The starting design is a 92-residue minibinder against a DUF7709 domain-containing protein from Marinomonas. All structures and binding effects described here come from computation, not from experiment.

Target sequence: MTSITKPEDILPEDVNQANLDGIHIRKGTVAAFLQNAKLWQDPNTAKEEKTKLFEAIKETLPALQLLGMFEVFQFQNKTLRALIEEL

Starting design: SKKNAKIIMSILKDLMTAESAEELYEKFESGEVQEKIESFKQNSKRIYILVEFILEDLLFLIKQKSKKKSFKDALSEVLEMIFPNLTFKNID

Predicted complex (target, then binder):
């Protein structure tokens, strides 16, 4: 069983989507982001799994950034903060 | 953005008083919480959409997890995905 969470794993149906200024975001994106980020920060997560989690986190960032997620919140973890600042 | 952070925190605090998944959704749909969510439309449609997605995803996660553990444990686990790993920006 994979530890990686994708938005469609949370809400597989495409019923709750939004399109704003050409930005397409679906329900489940926030949940997947939060779950993957929590596991990535968990010291018990295997190094190989952290690599996969990091890529999954990066895939959800553009939509969250465009909606202002990181105008409201910031990570305490320095690596994740730096990743968001590179966008 | 200071106002946005305060409103979001207020919504989360209201939702955290729920004692079951049914009560959580009832609180989310209540006039009190919906008025707070709707207040974002006046200032930013982007933030309004963001808040809707955050809250609906959180509620869904809590409901899903509460099928396999107590509601309180599910609520705690989901809230810990947010805090303290994320903090509000520009509170001041």
């Amino acid at each position: 069983m994979t530890s990686i969470t994708k938005p469609e794993d949370i809400l597989p149906e495409d019923v709750n989507q939004a399109n704003l200024d050409g930005i397409h975001i679906r329900k489940g994106t926030v949940a997947a982001f939060l779950q993957n980020a929590k596991l990535w920060q968990d010291p018990n997560t295997a190094k190989e799994e952290k690599t996969k989690l990091f890529e999954a986190i990066k895939e959800t960032l553009p939509a969250l950034q465009l909606l202002g997620m990181f105008e409201v919140f910031q990570f305490q973890n320095k690596t994740l903060r730096a990743l968001i600042e590179e966008l | 953005s200071k106002k946005n952070a305060k409103i979001i925190m207020s919504i989360l605090k209201d939702l955290m008083t729920a004692e079951s998944a049914e009560e959580l959704y009832e609180k989310f749909e209540s006039g009190e919480v919906q008025e707070k969510i709707e207040s974002f439309k006046q200032n930013s449609k982007r933030i309004y959409i963001l808040v809707e997605f955050i809250l609906e995803d959180l509620l869904f996660l809590i409901k899903q997890k509460s099928k396999k553990k107590s509601f309180k444990d599910a609520l705690s686990e989901v809230l810990e995905m947010i805090f303290p790993n994320l903090t509000f920006k520009n509170i001041d």

The binder's fourth helix lies across the target, with Leu50 and Ile54 against a greasy patch around target Met69, and Asp57 hydrogen-bonding to the target backbone from Gly28 to Ala31. The fifth helix leads into a short strand, which pairs with the target strand around Gln74.

## Step 1: Positions 64 and 85

Binder Gln64 has no steady contact, and Asn85 makes a backbone hydrogen bond with target Gln76. What does Q64E+N85V do?

Predicted binding is about the same, so the starting design remains the working design. Val85 keeps the backbone bond and packs against target Leu34, Ala37, Lys38 and Phe75, while Glu64 stays clear. Contacts lost by binder Leu86 and Lys89 may offset the new packing.

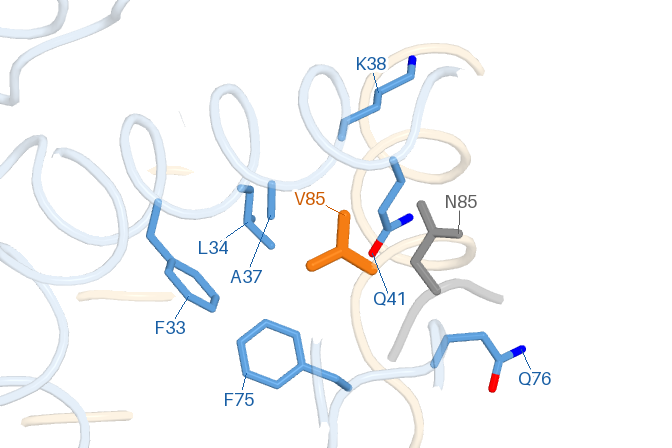
N85V near target Leu34, Ala37, Lys38 and Phe75, with the old side chain gray, the new one orange and target residues blue. Throughout, dashed lines are the polar contacts of just the one model drawn; some don't hold up in repeat predictions, and the text doesn't count them.

## Step 2: Positions 45 and 56

Binder Lys45 has no steady contact, while Glu56 forms a salt bridge with target Lys27. How does K45D+E56P fare?

It is predicted to bind far worse and is dropped. Neither new residue holds a contact, so the salt bridge is gone. Proline lacks a backbone amide hydrogen and may also distort the helix beside Asp57, though Asp45 could share the blame.

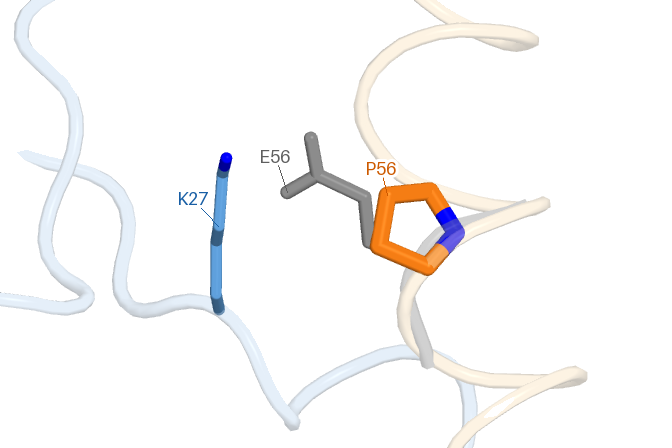
E56P beside target Lys27.

## Step 3: Positions 56 and 77

Binder Glu56 pairs with target Lys27, and Glu77 only grazes target Lys38. What follows from E56D+E77P?

The pair is predicted to be harmless, and the working design stands. The shorter Asp56 still makes the salt bridge, suggesting that either acid serves. Pro77 remains on the fringe of the interface.

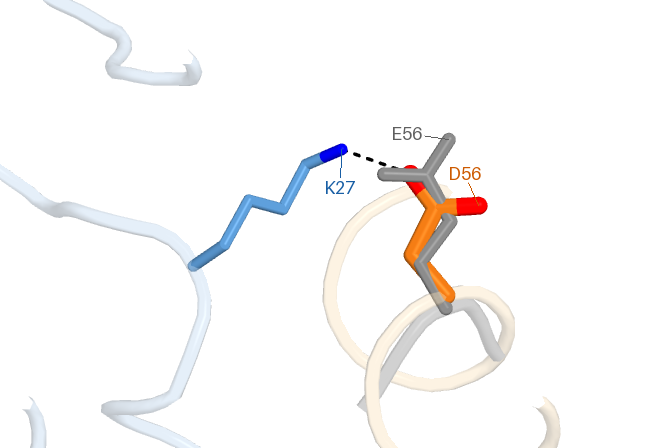
E56D beside target Lys27.

## Step 4: Positions 46 and 53

Binder Arg46 touches target Leu20 and Leu67, hydrogen-bonds to the Leu66 backbone and forms a salt bridge with Glu71. Phe53 covers target Gln17, Ala18 and Ile25 through Lys27. What is the effect of R46I+F53V?

The result is a large predicted loss, and neither substitution is kept. Ile46 merely brushes target Leu67 and Gly68, and Val53 touches only Leu67. Both side chains branch close to the backbone, which helices tend to disfavor, so shape may matter alongside the lost contacts.

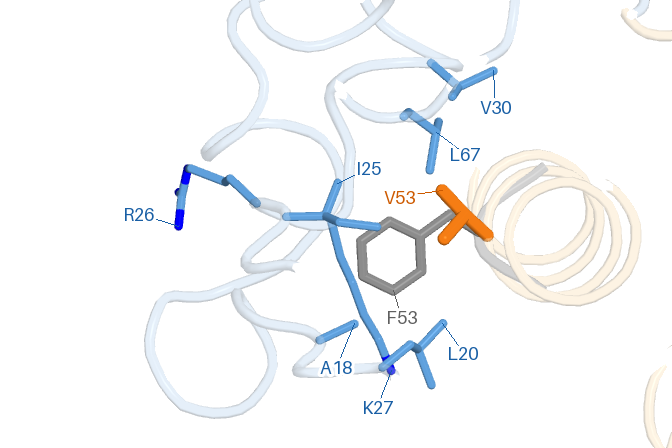
F53V near target Ala18, Ile25, Lys27 and Leu67.

## Step 5: Positions 52 and 53

Binder Glu52 has no steady contact, and Phe53 rests on the target patch around Ile25. Where does E52K+F53N lead?

It is predicted to bind better and becomes the working design. Lys52 makes no steady contact, and Asn53 touches only target Ile25, so the contacts do not explain the gain. A small polar residue may suit this partly polar surface, or the charge reversal at 52 may help.

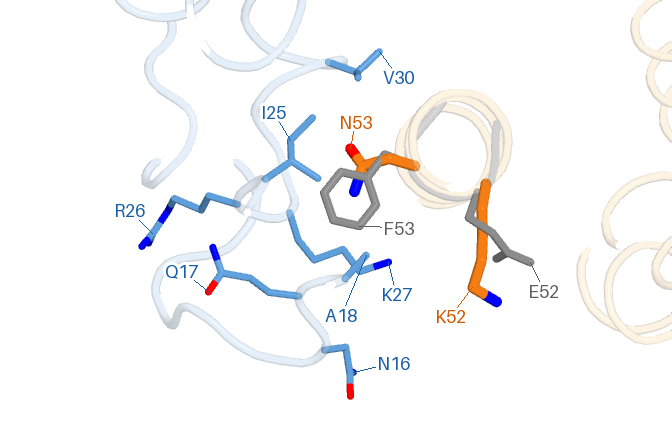
F53N and E52K, with target Gln17, Ala18, Ile25 and Lys27.

## Step 6: Positions 84 and 85

Binder Pro84 skims target Gln76, while Asn85 touches Gln41 and bonds to the Gln76 backbone. What does P84G+N85V bring?

This version is predicted to bind more tightly, and both substitutions are carried forward. The Gly84 backbone hydrogen-bonds to target Gln41, and Val85 nestles among Leu34, Ala37, Lys38 and Phe75. Valine packed this way in step 1 without a predicted gain, so the benefit may depend on the flexible glycine or on the other differences between the designs.

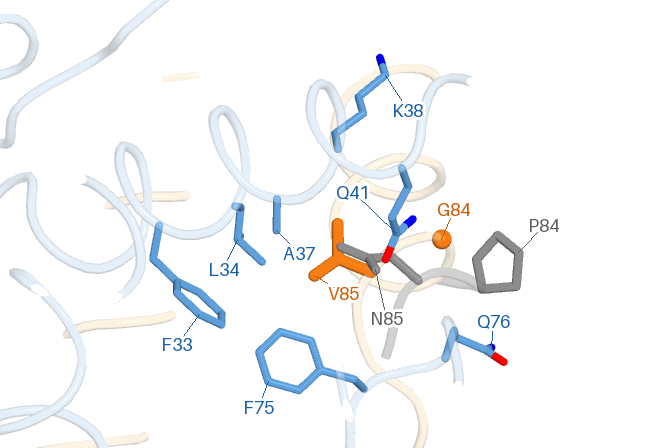
N85V and P84G, with target Leu34, Ala37, Lys38, Gln41 and Phe75.

## Step 7: Positions 77 and 88

Binder Glu77 lightly touches target Lys38, and Phe88 lies against target Val72 and Phe73. How does E77L+F88D compare?

Predicted binding hardly moves, and the pair is set aside. Leu77 stays marginal, while Asp88 trades the ring's packing for a backbone hydrogen bond to target Gln74. Binder Asn4, Ala5 and Ile8 now cover Val72 and Phe73, perhaps compensating.

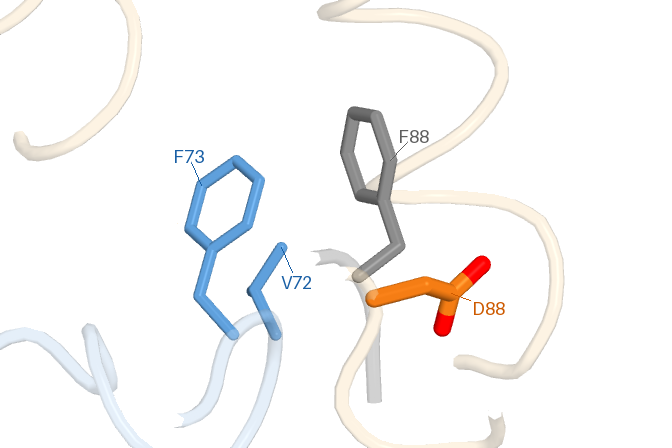
F88D beside target Val72 and Phe73.

## Step 8: Positions 81 and 89

Binder Met81 contacts target Leu34, Gln35 and Lys38. Lys89 touches target Phe73 and hydrogen-bonds to the backbones of Phe70 and Val72. What happens with M81L+K89G?

No real change is predicted, so the working design stays. Leu81, similarly hydrophobic, keeps methionine's partners. Gly89 retains only the backbone bond with Val72, suggesting that the lysine side chain is dispensable.

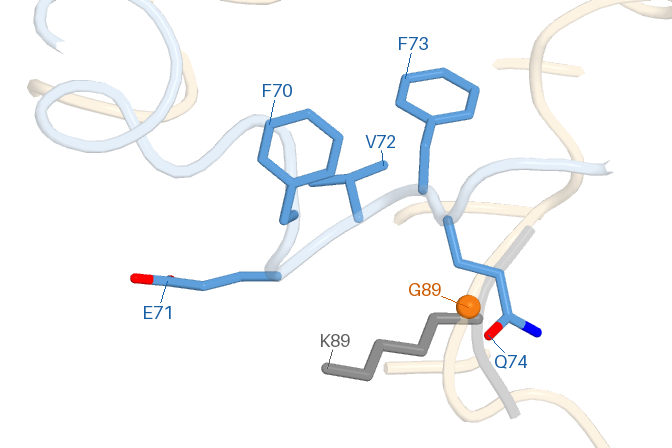
K89G near target Phe70, Val72 and Phe73.

## Step 9: Positions 45 and 46

Binder Lys45 now touches target Leu20, and Arg46 engages Leu66, Leu67 and Glu71. What comes of K45R+R46A?

The substitutions are predicted to be harmless but are not adopted. Arg45 still meets Leu20, and Ala46 keeps only Leu67. Arg46's salt bridge and hydrogen bond seem to add little, so their loss alone probably does not explain step 4.

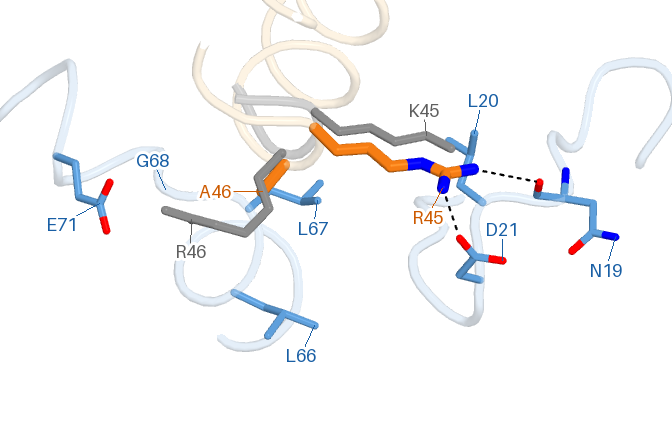
R46A and K45R, with target Leu20, Leu66, Leu67 and Glu71.

## Step 10: Positions 8 and 61

Binder Ile8 grazes target Val72 and Phe73, while Leu61 sits against target Ala31. How does I8Y+L61H turn out?

It is predicted to weaken binding greatly and is discarded. Tyr8 packs against Phe73, and His61 leaves Ala31 for Gln35. A polar ring may be a poor partner for alanine's methyl group, or the bulky tyrosine may crowd the binder's own fold.

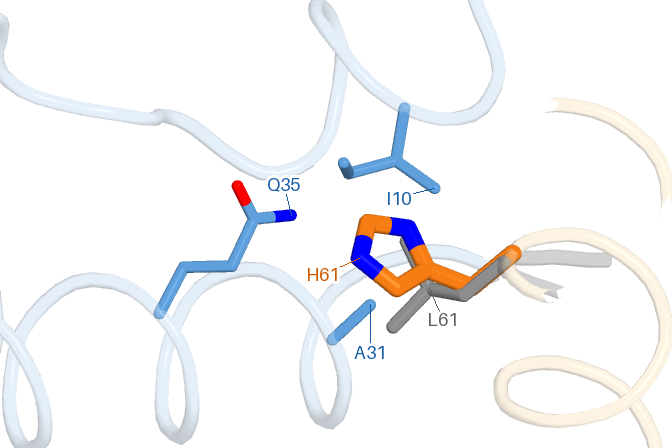
L61H near target Ile10, Ala31 and Gln35.

## Step 11: Positions 85 and 88

Binder Val85 fills the pocket between target Leu34, Ala37, Lys38 and Phe75, and Phe88 covers Val72 and Phe73. What does V85E+F88Y do?

The design is predicted to bind much more weakly, so neither is kept. Glu85 hydrogen-bonds to the Lys38 backbone but loses Phe75, and Tyr88 loses Val72. Since position 88 accepted aspartate, a charge in the largely hydrophobic pocket at 85 is the likelier cause, though tyrosine's bulk may contribute.

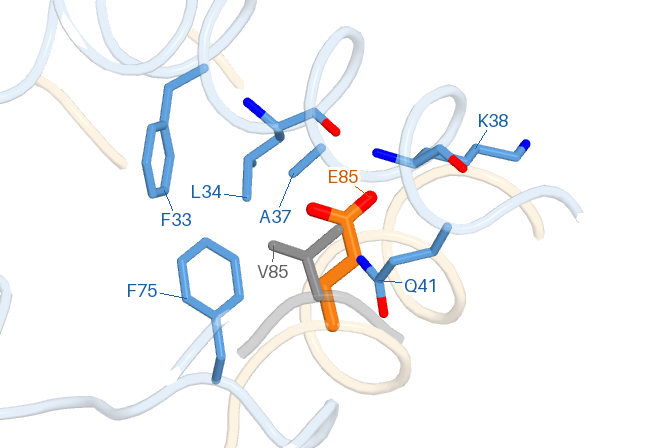
V85E among target Leu34, Ala37, Lys38 and Phe75.

## Step 12: Positions 54 and 87

Binder Ile54 contacts target Val30, Met69 and Phe73. Thr87 pairs with the target Gln74 backbone and touches Gln74 and Gln76. What is the effect of I54L+T87V?

Predicted binding is essentially level, and the working design holds. Leu54 loses Met69 but keeps its other hydrophobic partners. Val87, shaped much like threonine, preserves the strand contacts, so the hydroxyl appears unnecessary.

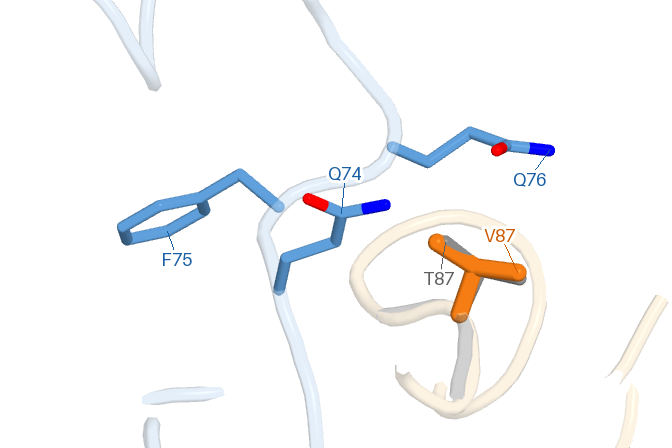
T87V alongside target Gln74, Phe75 and Gln76.

## Step 13: Positions 47 and 77

Binder Ile47 rests on target Gly68 and Val72, and Glu77 just reaches target Lys38. How does I47L+E77D fare?

There is neither a predicted gain nor a loss, and the pair is left behind. Leu47 only skims target Leu67, Gly68 and Val72, while Asp77 has no steady contact. Snug packing seems optional at both positions.

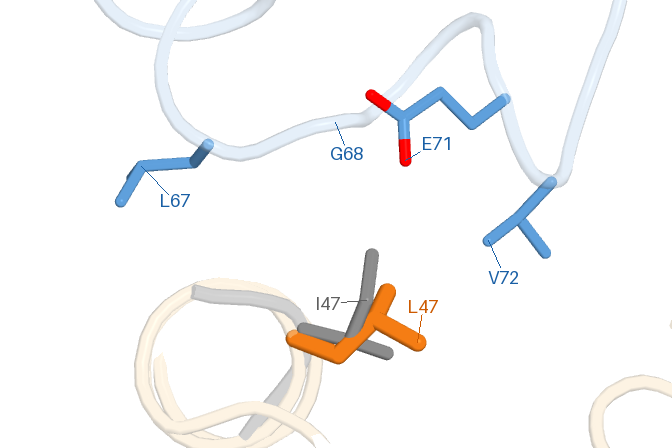
I47L near target Leu67, Gly68 and Val72.

## Step 14: Positions 60 and 87

Binder Phe60 leans on target Ile10 and Leu11, and Thr87 lies along target Gln74 and Gln76. What follows from F60D+T87V?

This is predicted to be harmless, leaving the working design unchanged. Val87 again keeps threonine's contacts. Asp60 scarcely reaches Leu11, which suggests that the ring's hydrophobic contact there contributes little.

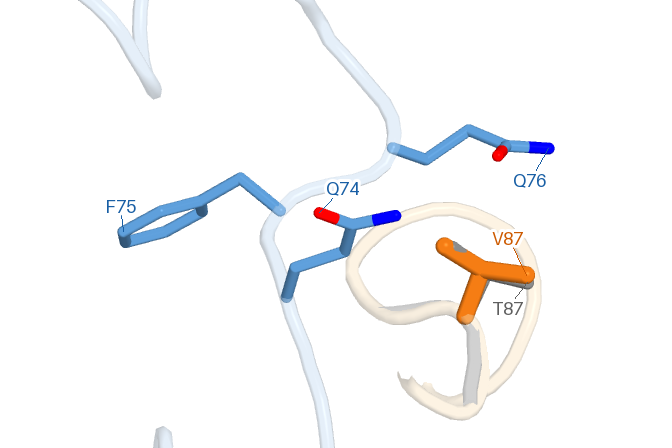
T87V next to target Gln74 and Gln76.

## Step 15: Positions 46 and 84

Binder Arg46 engages target Leu66, Leu67 and Glu71, while the Gly84 backbone bonds to target Gln41. Where does R46L+G84H lead?

It is predicted to bind about as well and is not retained. Leu46 keeps only Leu67, as alanine did. His84 preserves the backbone bond, so glycine itself appears unnecessary: any residue but proline offers a backbone amide hydrogen.

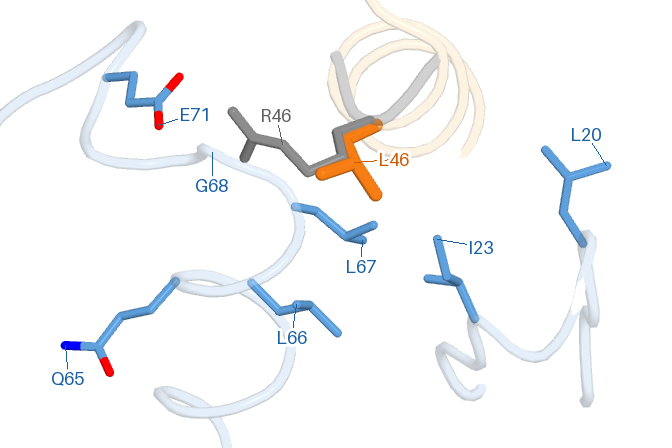
R46L near target Leu66, Leu67 and Glu71.

## Step 16: Positions 53 and 85

Binder Asn53 touches target Ile25, and Val85 occupies the pocket beside target Leu34 and Phe75. What does N53R+V85H bring?

The pair is predicted to be harmful and is dropped. Arg53 extends to target Lys27 and Val30, bringing like charges together. His85 hydrogen-bonds to Gln41 but gives up Leu34, Ala37 and Phe75. Repulsion, the vacated pocket or both could be responsible.

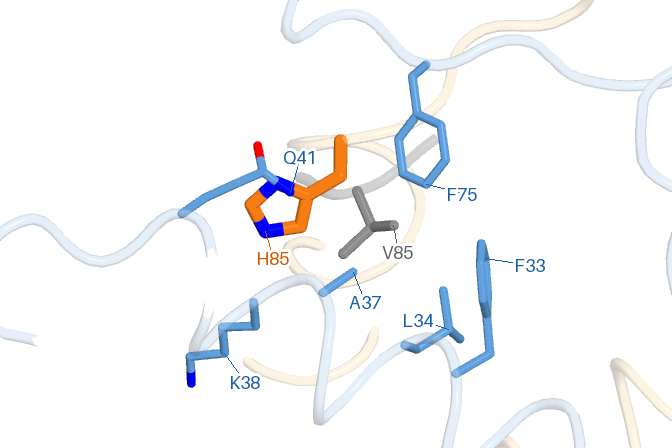
V85H near target Leu34, Lys38, Gln41 and Phe75.

## What the target wants

The best design comes from step 6 and carries E52K+F53N+P84G+N85V. It is predicted to bind far better than the start, with a confidently modelled interface.

Final design: SKKNAKIIMSILKDLMTAESAEELYEKFESGEVQEKIESFKQNSKRIYILVKNILEDLLFLIKQKSKKKSFKDALSEVLEMIFGVLTFKNID

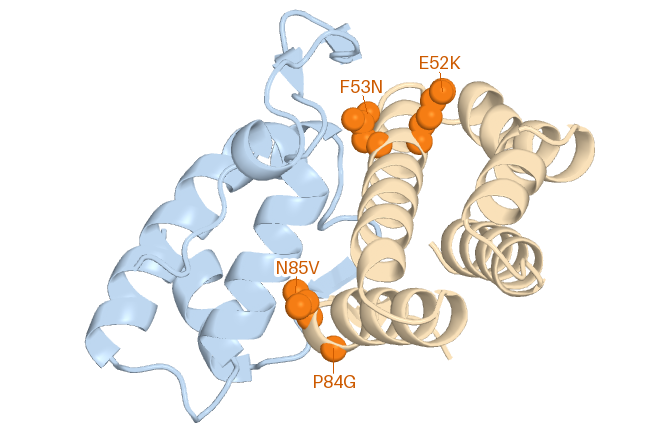
The whole final complex, with the target pale blue, the binder pale orange and the side chains that differ from the start as orange spheres.

The predictions favor a helix that sets hydrophobic residues at binder positions 50 and 54 against the target's Val30 and Met69 patch, Leu61 against Ala31, and Asp57 against the backbone from Gly28 to Ala31. They also favor a strand paired along target Val72 to Gln76, with Leu86 on Phe33 and Leu34. Leu50, Asp57 and Leu86 were never varied, so their importance is inferred from contacts alone.

Elsewhere, the modelled preferences are for a small polar residue at 53 alongside Lys52, an acid at 56 facing target Lys27, a non-proline residue at 84, and a compact hydrophobic one at 85. Positions 47, 60, 77, 81, 87 and 89 tolerate the changes tried, and 46 accepts alanine or leucine.

The predictions argue against proline at 56, isoleucine at 46 with valine at 53, tyrosine at 8 with histidine at 61, and glutamate or histidine at 85. Every substitution came with a partner, so these cautions apply most firmly to the pairs tested.